A minibinder for the HigA family antitoxin of Desulfovibrionales, traced through its replacements

The surface that this binder covers is mixed: a basic loop near the target's N-terminus, a helix with both greasy and acidic residues, and a second helical stretch that runs from threonines through leucines to a lysine. The target is the HigA family addiction module antitoxin from Desulfovibrionales. Nothing here has been measured: the structures are models, and each verdict on binding is itself a prediction about the interface.

Target sequence: MATTRKPTHPGCIIRHDYIEPLGLTVTGLAEHLGISRKHLSQVLHERSKVTSGLALRLARAFNTTPELWLNLQRKVDLWEAERDTPDLDKVSPLPGVAEDGTEAR

The binder is a 90-residue minibinder that meets this surface with its third and fourth helices. Helix 3 faces the target's R5, T8, I13, D17, N71, L72 and K75, while helix 4 lies over D17, Y18, P21, T64 and T65. Each trial changes the template, meaning the best design so far.

Starting binder: MSAAEADEALLDRLIREFMEAQRSSGGSPNEVAREFTVAALRAHGVDPEKVHFHSVLDMFEAFGPDPEEPHTRPQARQVLRVVLFIIRAR

Here is the predicted structure of the unmutated complex.
């Protein structure tokens, strides 16, 4: 079991760091972003990922880069995957791509 | 000066101070960002023990997996705007 803290999901950041302080509604933000309220709600409740298309829309709306949103999503995805992926420790670097301090030649 | 102008002025000052702290520090960029965030909150009357600012730290970390790469001014602006919100809301 990992002991590191789960990273904050981008849906949580949108909800608490943008929607609430800017006084937005979910419906109003969805209209501004050009997505359905259902789609936005699923992202805010962490049931859907921030895709590249949504990251572009969020970047325009919130004056950020799209990479911010994609990287936040990636942090969560990797955190979850490290805990849910069997036999990952059995995969080692291939010969020819190993570097100093790795178990390759 | 309007409230919006005061907020932009504070944001600009936070960015300048962060970039200086990062430039002058020997610590990792993400640890510098953590220490700066705590100090900025305290300097503006927010007790860091009374707020949850993990989103700020996660946003800084989202810009680079390399702990040795310093944050750029545009990256810092994006995150420090959230710090400004925390200051103004509390």

Trial 1. Introduced into the binder, S55->M + A62->I gives a predicted affinity that is badly compromised, so the template stays as it was. Both positions are on helix 3. S55 rests on the target's I13 and hydrogen-bonds to D17; A62 sits against N71 and L72, with a backbone hydrogen bond to N71. The model offers no reliable placement for M55 or I62. Both are bulkier than what they replace, which may be too much for a close-fitting helix, though the two effects can't be separated.

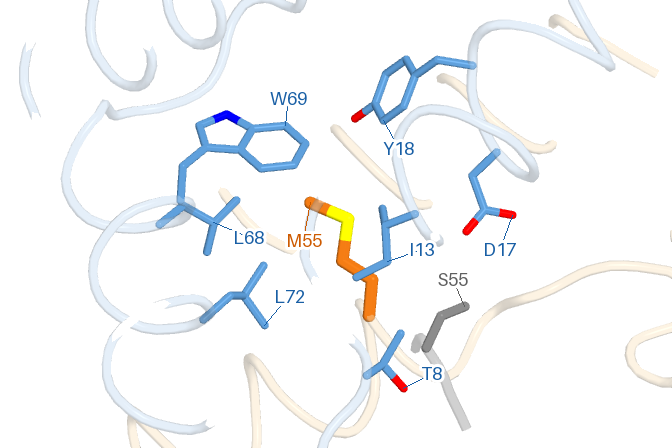
S55->M near the target's T8, I13, D17, Y18, L68, W69 and L72, with the old side chain in gray, the new one in orange and target residues in blue. Only one of the repeated predictions is pictured each time, with dashes for its possible hydrogen bonds; the discussion ignores those that don't recur across predictions.

Trial 2. The thing to know about M59->Y + Q78->K + R81->S + F85->Y is that it is predicted to weaken the interaction with the target severely; the template is kept. M59 fills a greasy spot between the target's I13, L68 and L72. On helix 4, Q78 lies on T64 and T65 and hydrogen-bonds to T65, F85 covers P21, and R81 only grazes N63. None of the new contacts can be read with confidence. One plausible cost is that K78 lacks the amide of glutamine, but four replacements came together.

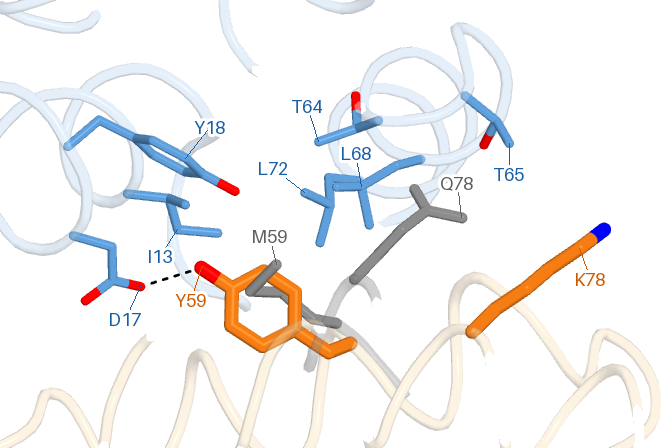
M59->Y and Q78->K, with the target's I13, D17, Y18, T64, T65, L68 and L72.

Trial 3. When A62->G + F63->L + Q78->N + R81->Y is applied, contact with the target should weaken greatly, and the template does not change. A62 touches the target's N71 and L72, F63 leans on L68, Q78 holds T64 and T65, and R81 is at the edge near N63. The new side chains have no trustworthy pose. N78 keeps the amide but is one carbon shorter, so it may reach the threonines less well; the blame still can't be divided among the four.

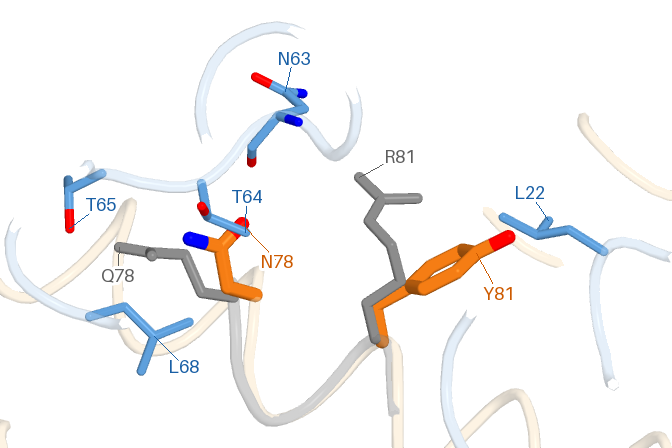
Q78->N and R81->Y, the variant laid onto the earlier design's pose, with the target's L22, N63, T64, T65 and L68.

Trial 4. Affinity annotation (Q78->M + V82->F): a predicted decline from the running best, which remains the template. Both residues are on helix 4. Q78 hydrogen-bonds to T65, through both its side chain and its backbone, while V82 nestles against the target's D17 and Y18. How M78 and F82 would sit is uncertain. Methionine is about as long as glutamine but cannot hydrogen-bond in the same way, a likely loss beside two threonines; the larger F82 may add to it.

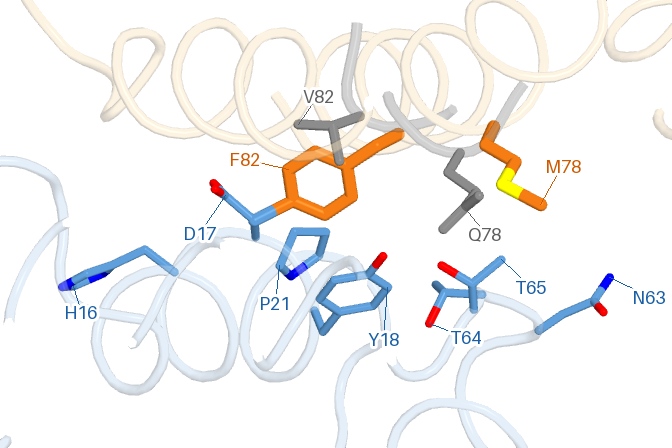
Q78->M and V82->F, with the target's H16, D17, Y18, P21, N63, T64 and T65.

Trial 5. Introduced into the binder, A62->G + F85->Q gives an affinity that is predicted to be compromised, and neither replacement is carried forward. A62 supplies a small greasy contact to the target's N71 and L72; F85, near the end of the helix 4 contact surface, covers P21. The new contacts are not resolved. Glycine removes the only side-chain carbon at 62, which probably thins the packing there. Whether Q85 helps or hurts can't be told from this pair.

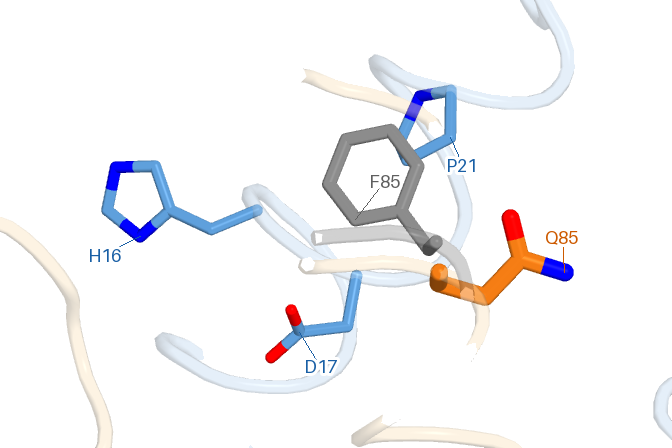
F85->Q, with the target's H16, D17 and P21.

Trial 6. The thing to know about S55->T + E61->D + F63->V + F85->E is that it is expected to weaken the interaction with the target, so the template stands. S55 contacts the target's I13 and D17, E61 forms a salt bridge with K75, F63 rests on L68, and F85 on P21. The model is unsure where any of the four new side chains goes. D61 keeps the negative charge but is shorter, so it may reach K75 less easily. That is one candidate among four.

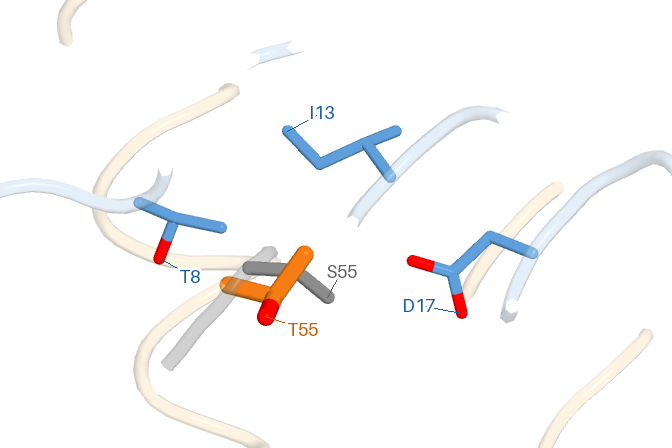
S55->T, with the target's T8, I13 and D17.

Trial 7. When E61->N + Q78->N is applied, contact with the target should weaken, and the template is retained. E61 pairs its negative charge with the target's K75; Q78 packs along T64 and T65 and hydrogen-bonds to T65. No dependable contacts are available for either asparagine. N61 is neutral and so cannot form the salt bridge, which is the clearest likely loss, with the shorter N78 a possible second.

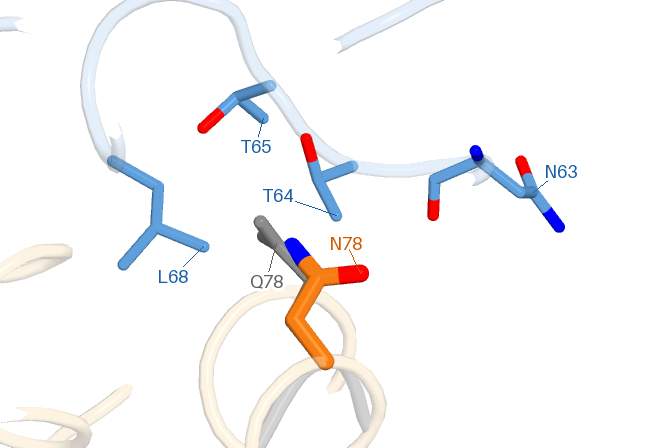
Q78->N, the variant laid onto the earlier design's pose, with the target's N63, T64, T65 and L68.

Trial 8. Affinity annotation (S55->V + F63->Y): a decline from the running best, by prediction, and the template is unchanged. S55 touches the target's I13 and hydrogen-bonds to D17, while F63 lies on L68. Neither new residue is placed convincingly. V55 suits a greasy neighbor such as I13, but it has no polar group to offer D17 and is bulkier than serine. Y63 adds a hydroxyl beside a leucine, and its share of the result is unknown.

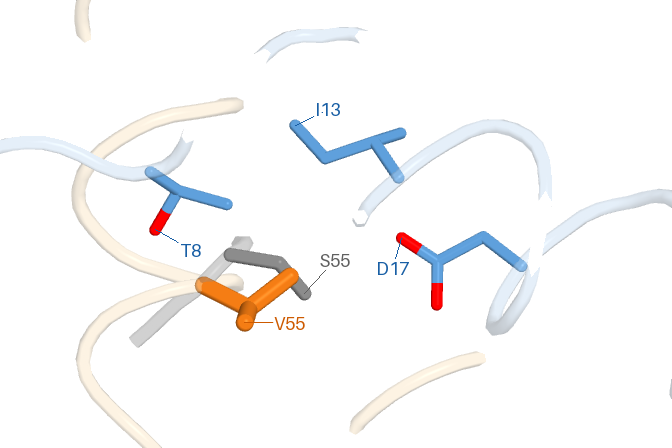
S55->V, with the target's T8, I13 and D17.

Trial 9. Introduced into the binder, A62->W + R81->G gives an affinity that is predicted to be strongly compromised, and the template goes on without them. A62 fits closely against the target's N71 and L72, whereas R81 has only a marginal contact with N63. The pose of the variant is not reliable enough to describe. Tryptophan is far larger than alanine, so crowding at 62 is a reasonable suspicion, but G81 came with it.

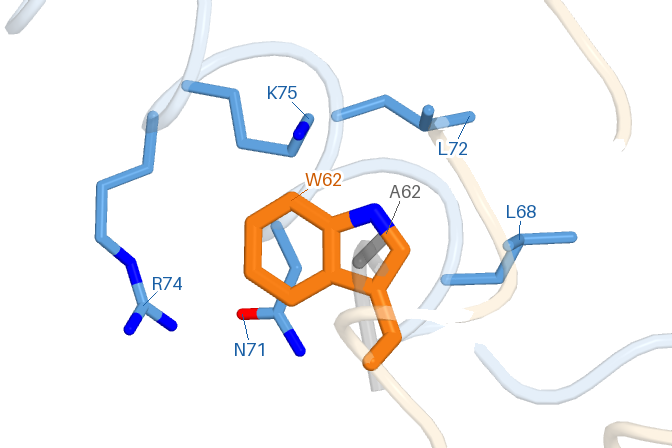
A62->W, the variant laid onto the earlier design's pose, with the target's L68, N71, L72, R74 and K75.

Trial 10. The thing to know about H52->N + S55->G is that it is predicted to strengthen the interaction with the target; both replacements enter the template. H52, in the loop before helix 3, had no steady contact. N52 now lies against the target's H16 and D17 and hydrogen-bonds to D17. G55 gives up serine's hydrogen bond to D17 and keeps only faint contact with T8, I13 and D17. Nearby, D58 gains packing against T8 and A89 against P21, while M59 loses L72. The polar N52 probably makes up for the bond that left with S55.

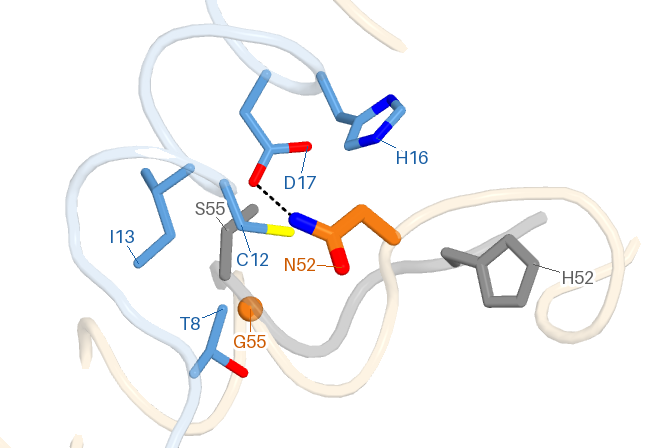
H52->N and S55->G, the old binder laid onto the new pose, with the target's T8, C12, I13, H16 and D17.

Trial 11. When N52->Y + E61->R is applied, contact with the target should weaken greatly, and the template keeps N52 and E61. Y52 covers the target's T8, C12 and H16 but loses the hydrogen bond to D17. E61 held K75 by a salt bridge and a backbone hydrogen bond; R61 has neither and comes close to R5, a like charge. M59 regains L72 and A62 reaches K75, yet Q78 loses T64 and its hydrogen bond to the T65 backbone, and V82 loses D17. Repulsion between positive charges is a likely part of the cost.

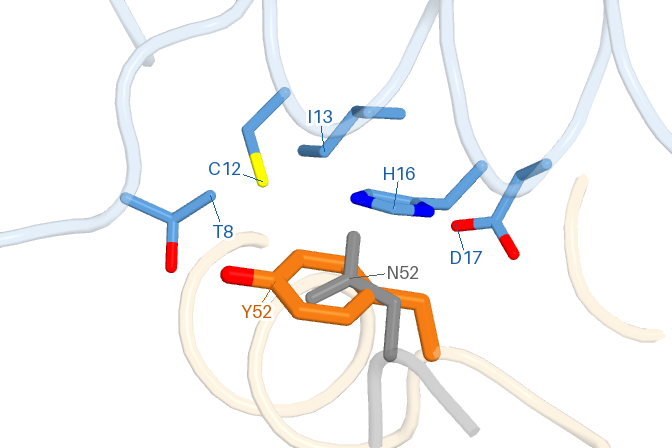
N52->Y, with the target's T8, C12, I13, H16 and D17.

Trial 12. Affinity annotation (H54->T + V56->H): a predicted steep decline from the running best, leaving the template alone. Both lie at the start of helix 3. H54 packs against the target's R5, and V56 has a glancing contact with D17. The variant's contacts can't be trusted, so they don't explain the result. Threonine is smaller than histidine and may cover R5 less well, but H56 can't be excluded as the cause.

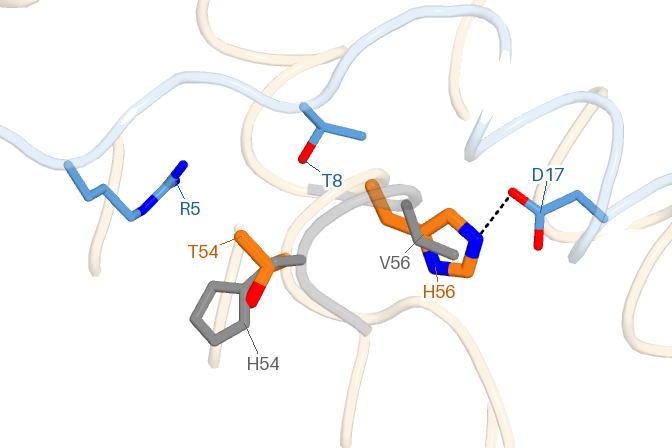
H54->T and V56->H, with the target's R5, T8 and D17.

Trial 13. Introduced into the binder, H54->Q + D58->A + M59->W + V82->Y gives an affinity that is expected to be severely compromised, and the template is not altered. D58 does a great deal at this interface: a salt bridge with the target's R5, and hydrogen bonds to the side chain and backbone of T8. H54 also covers R5, M59 sits on I13 and L68, and V82 on D17 and Y18. The new poses are unclear. A58 has neither charge nor polar group, so those bonds must go, a probable but unisolated cause.

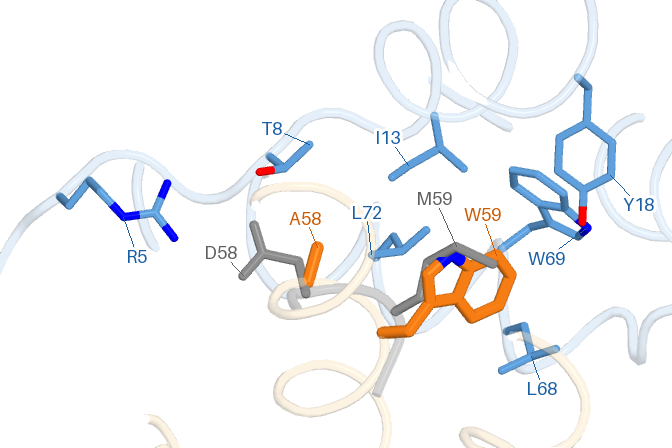
M59->W and D58->A, with the target's R5, T8, I13, Y18, L68, W69 and L72.

Trial 14. The thing to know about V82->P + F85->Y is that it is predicted to weaken the interaction with the target drastically, so the template holds. V82 lies on the target's D17 and Y18; F85, one turn along helix 4, rests on Y18 and L22. Neither replacement has a credible placement. Proline fits poorly in the middle of a helix, so P82 may disturb the scaffold as well as the contact. Y85 may contribute too.

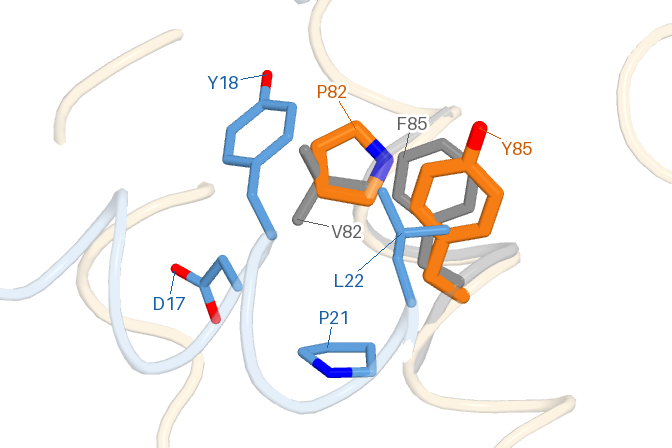
F85->Y and V82->P, the variant laid onto the earlier design's pose, with the target's D17, Y18, P21 and L22.

Trial 15. When E61->M + A62->P is applied, contact with the target should weaken very markedly, and neither is adopted. E61 binds the target's K75 by salt bridge and backbone hydrogen bond; A62 packs on L72 and has a backbone hydrogen bond to N71. The variant's interface is not modelled reliably. M61 carries no charge for K75, and that loss is the simplest explanation, although a proline within helix 3 could be as harmful.

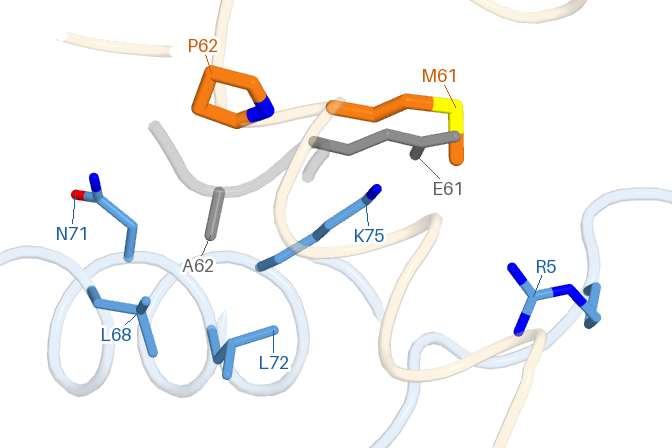
A62->P and E61->M, with the target's R5, L68, N71, L72 and K75.

Trial 16. Affinity annotation (R81->M + V82->S): by prediction, a decline from the running best, and the template is kept. Here the new contacts can be read. M81 loses the slight touch that R81 had with the target's F62 and N63. S82 gains a hydrogen bond to D17 but no longer packs on D17 or Y18. D58 adds a salt bridge with K75, while N52 loses its contacts with H16 and D17. Serine is probably too small and polar to replace valine's greasy contact with Y18.

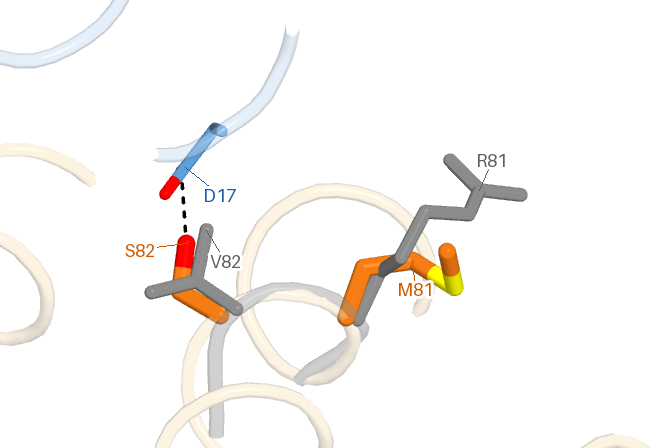
V82->S and R81->M, the old binder laid onto the new pose, with the target's D17.

Trial 17. Introduced into the binder, E49->D + V56->I gives an affinity that is predicted to be improved, and both replacements join the template. Position 49, in a loop, has no steady contact with the target before or after. At 56, on helix 3, isoleucine keeps the same marginal touch on the target's D17 that valine had. The contacts therefore don't explain the gain, and the two replacements can't be told apart.

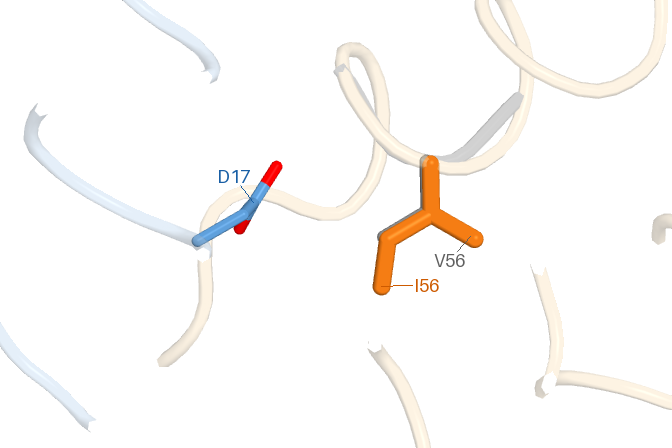
V56->I, with the target's D17.

Trial 18. The thing to know about H54->N + E68->K is that it is predicted to weaken the interaction with the target heavily; the template retains H54 and E68. N54 still packs on the target's R5 and adds a backbone hydrogen bond to it. K68, in a loop, has no steady contact, as E68 had none. D58 gains packing on K75, M59 on L72 and F63 on E67, but D58 loses its packing on T8 and N52 loses its hydrogen bond to D17. That last loss is the likeliest visible cost, though it hardly accounts for so large a drop.

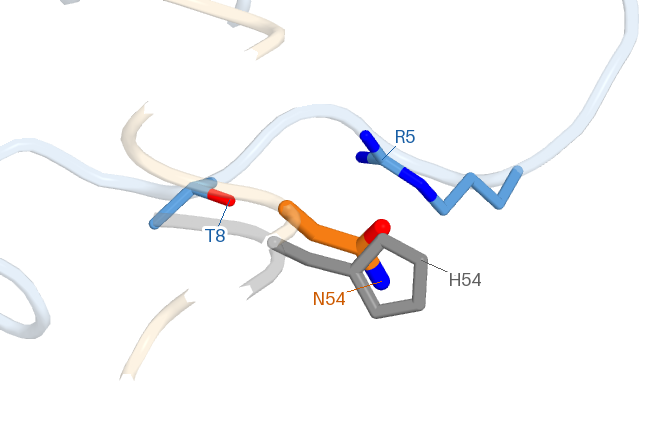
H54->N, with the target's R5 and T8.

Trial 19. When H54->N + L57->R + F63->A + F85->Q is applied, contact with the target should strengthen, and all four enter the template. N54 keeps R5 and gains a backbone hydrogen bond to the target's T8. R57 brings a positive charge near R5, which is not favorable on its face. A63 has only a trace of F63's contact with L68, and M59 lets go of L68 too. Q85 gives up Y18 and P21, stays on L22, and hydrogen-bonds to the backbone of D17. The new polar contacts may outweigh the lost packing, but no single replacement can be credited.

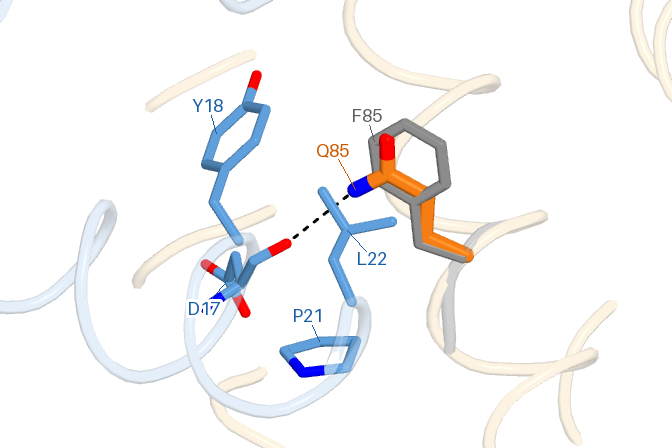
F85->Q, with the target's D17, Y18, P21 and L22.

The template after trial 19 is the best design overall, and it is predicted to bind far better than the starting binder.

Final binder: MSAAEADEALLDRLIREFMEAQRSSGGSPNEVAREFTVAALRAHGVDPDKVNFNGIRDMFEAAGPDPEEPHTRPQARQVLRVVLQIIRAR

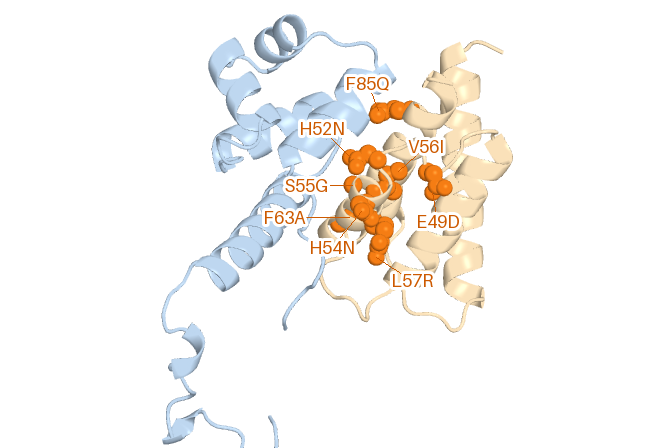
The whole final complex, with the target in pale blue, the binder in pale orange, and the side chains that differ from the start as orange spheres.

What this target wants from a binder, as far as the predictions go, is charge and hydrogen bonding at the rim with compact greasy contacts between. At 58 they favor aspartate, which in the final model answers the target's R5 and K75 and hydrogen-bonds to T8; its only replacement, alanine, came in a failing group. At 61 they favor glutamate for K75: aspartate, asparagine, arginine and methionine all appeared in weaker variants.

Position 62 wants alanine, since glycine, proline, isoleucine and tryptophan all came with losses. At 59, methionine suits I13 and Y18 better than the aromatics tried. At 82, valine fits against D17 and Y18, and phenylalanine, tyrosine, serine and proline all fared worse in company. At 78, glutamine has both the length and the amide for T64 and T65, which lysine, methionine and asparagine don't combine.

Near D17, the predictions favor asparagine at 52 and a very small residue at 55, where glycine did well and methionine, threonine and valine did not. Positions 54, 63 and 85 depend on their companions: asparagine at 54 and glutamine at 85 each appear in both a losing and a winning group, and alanine at 63 won only alongside three others.

The things to avoid are bulk at 55 and 62, proline within the helices, and loss of the acids that face R5 and K75. Added positive charge near R5 deserves caution, not a ban, because R57 is part of the best design. None of these lessons rests on a replacement tested alone, so each is a strong hint at most.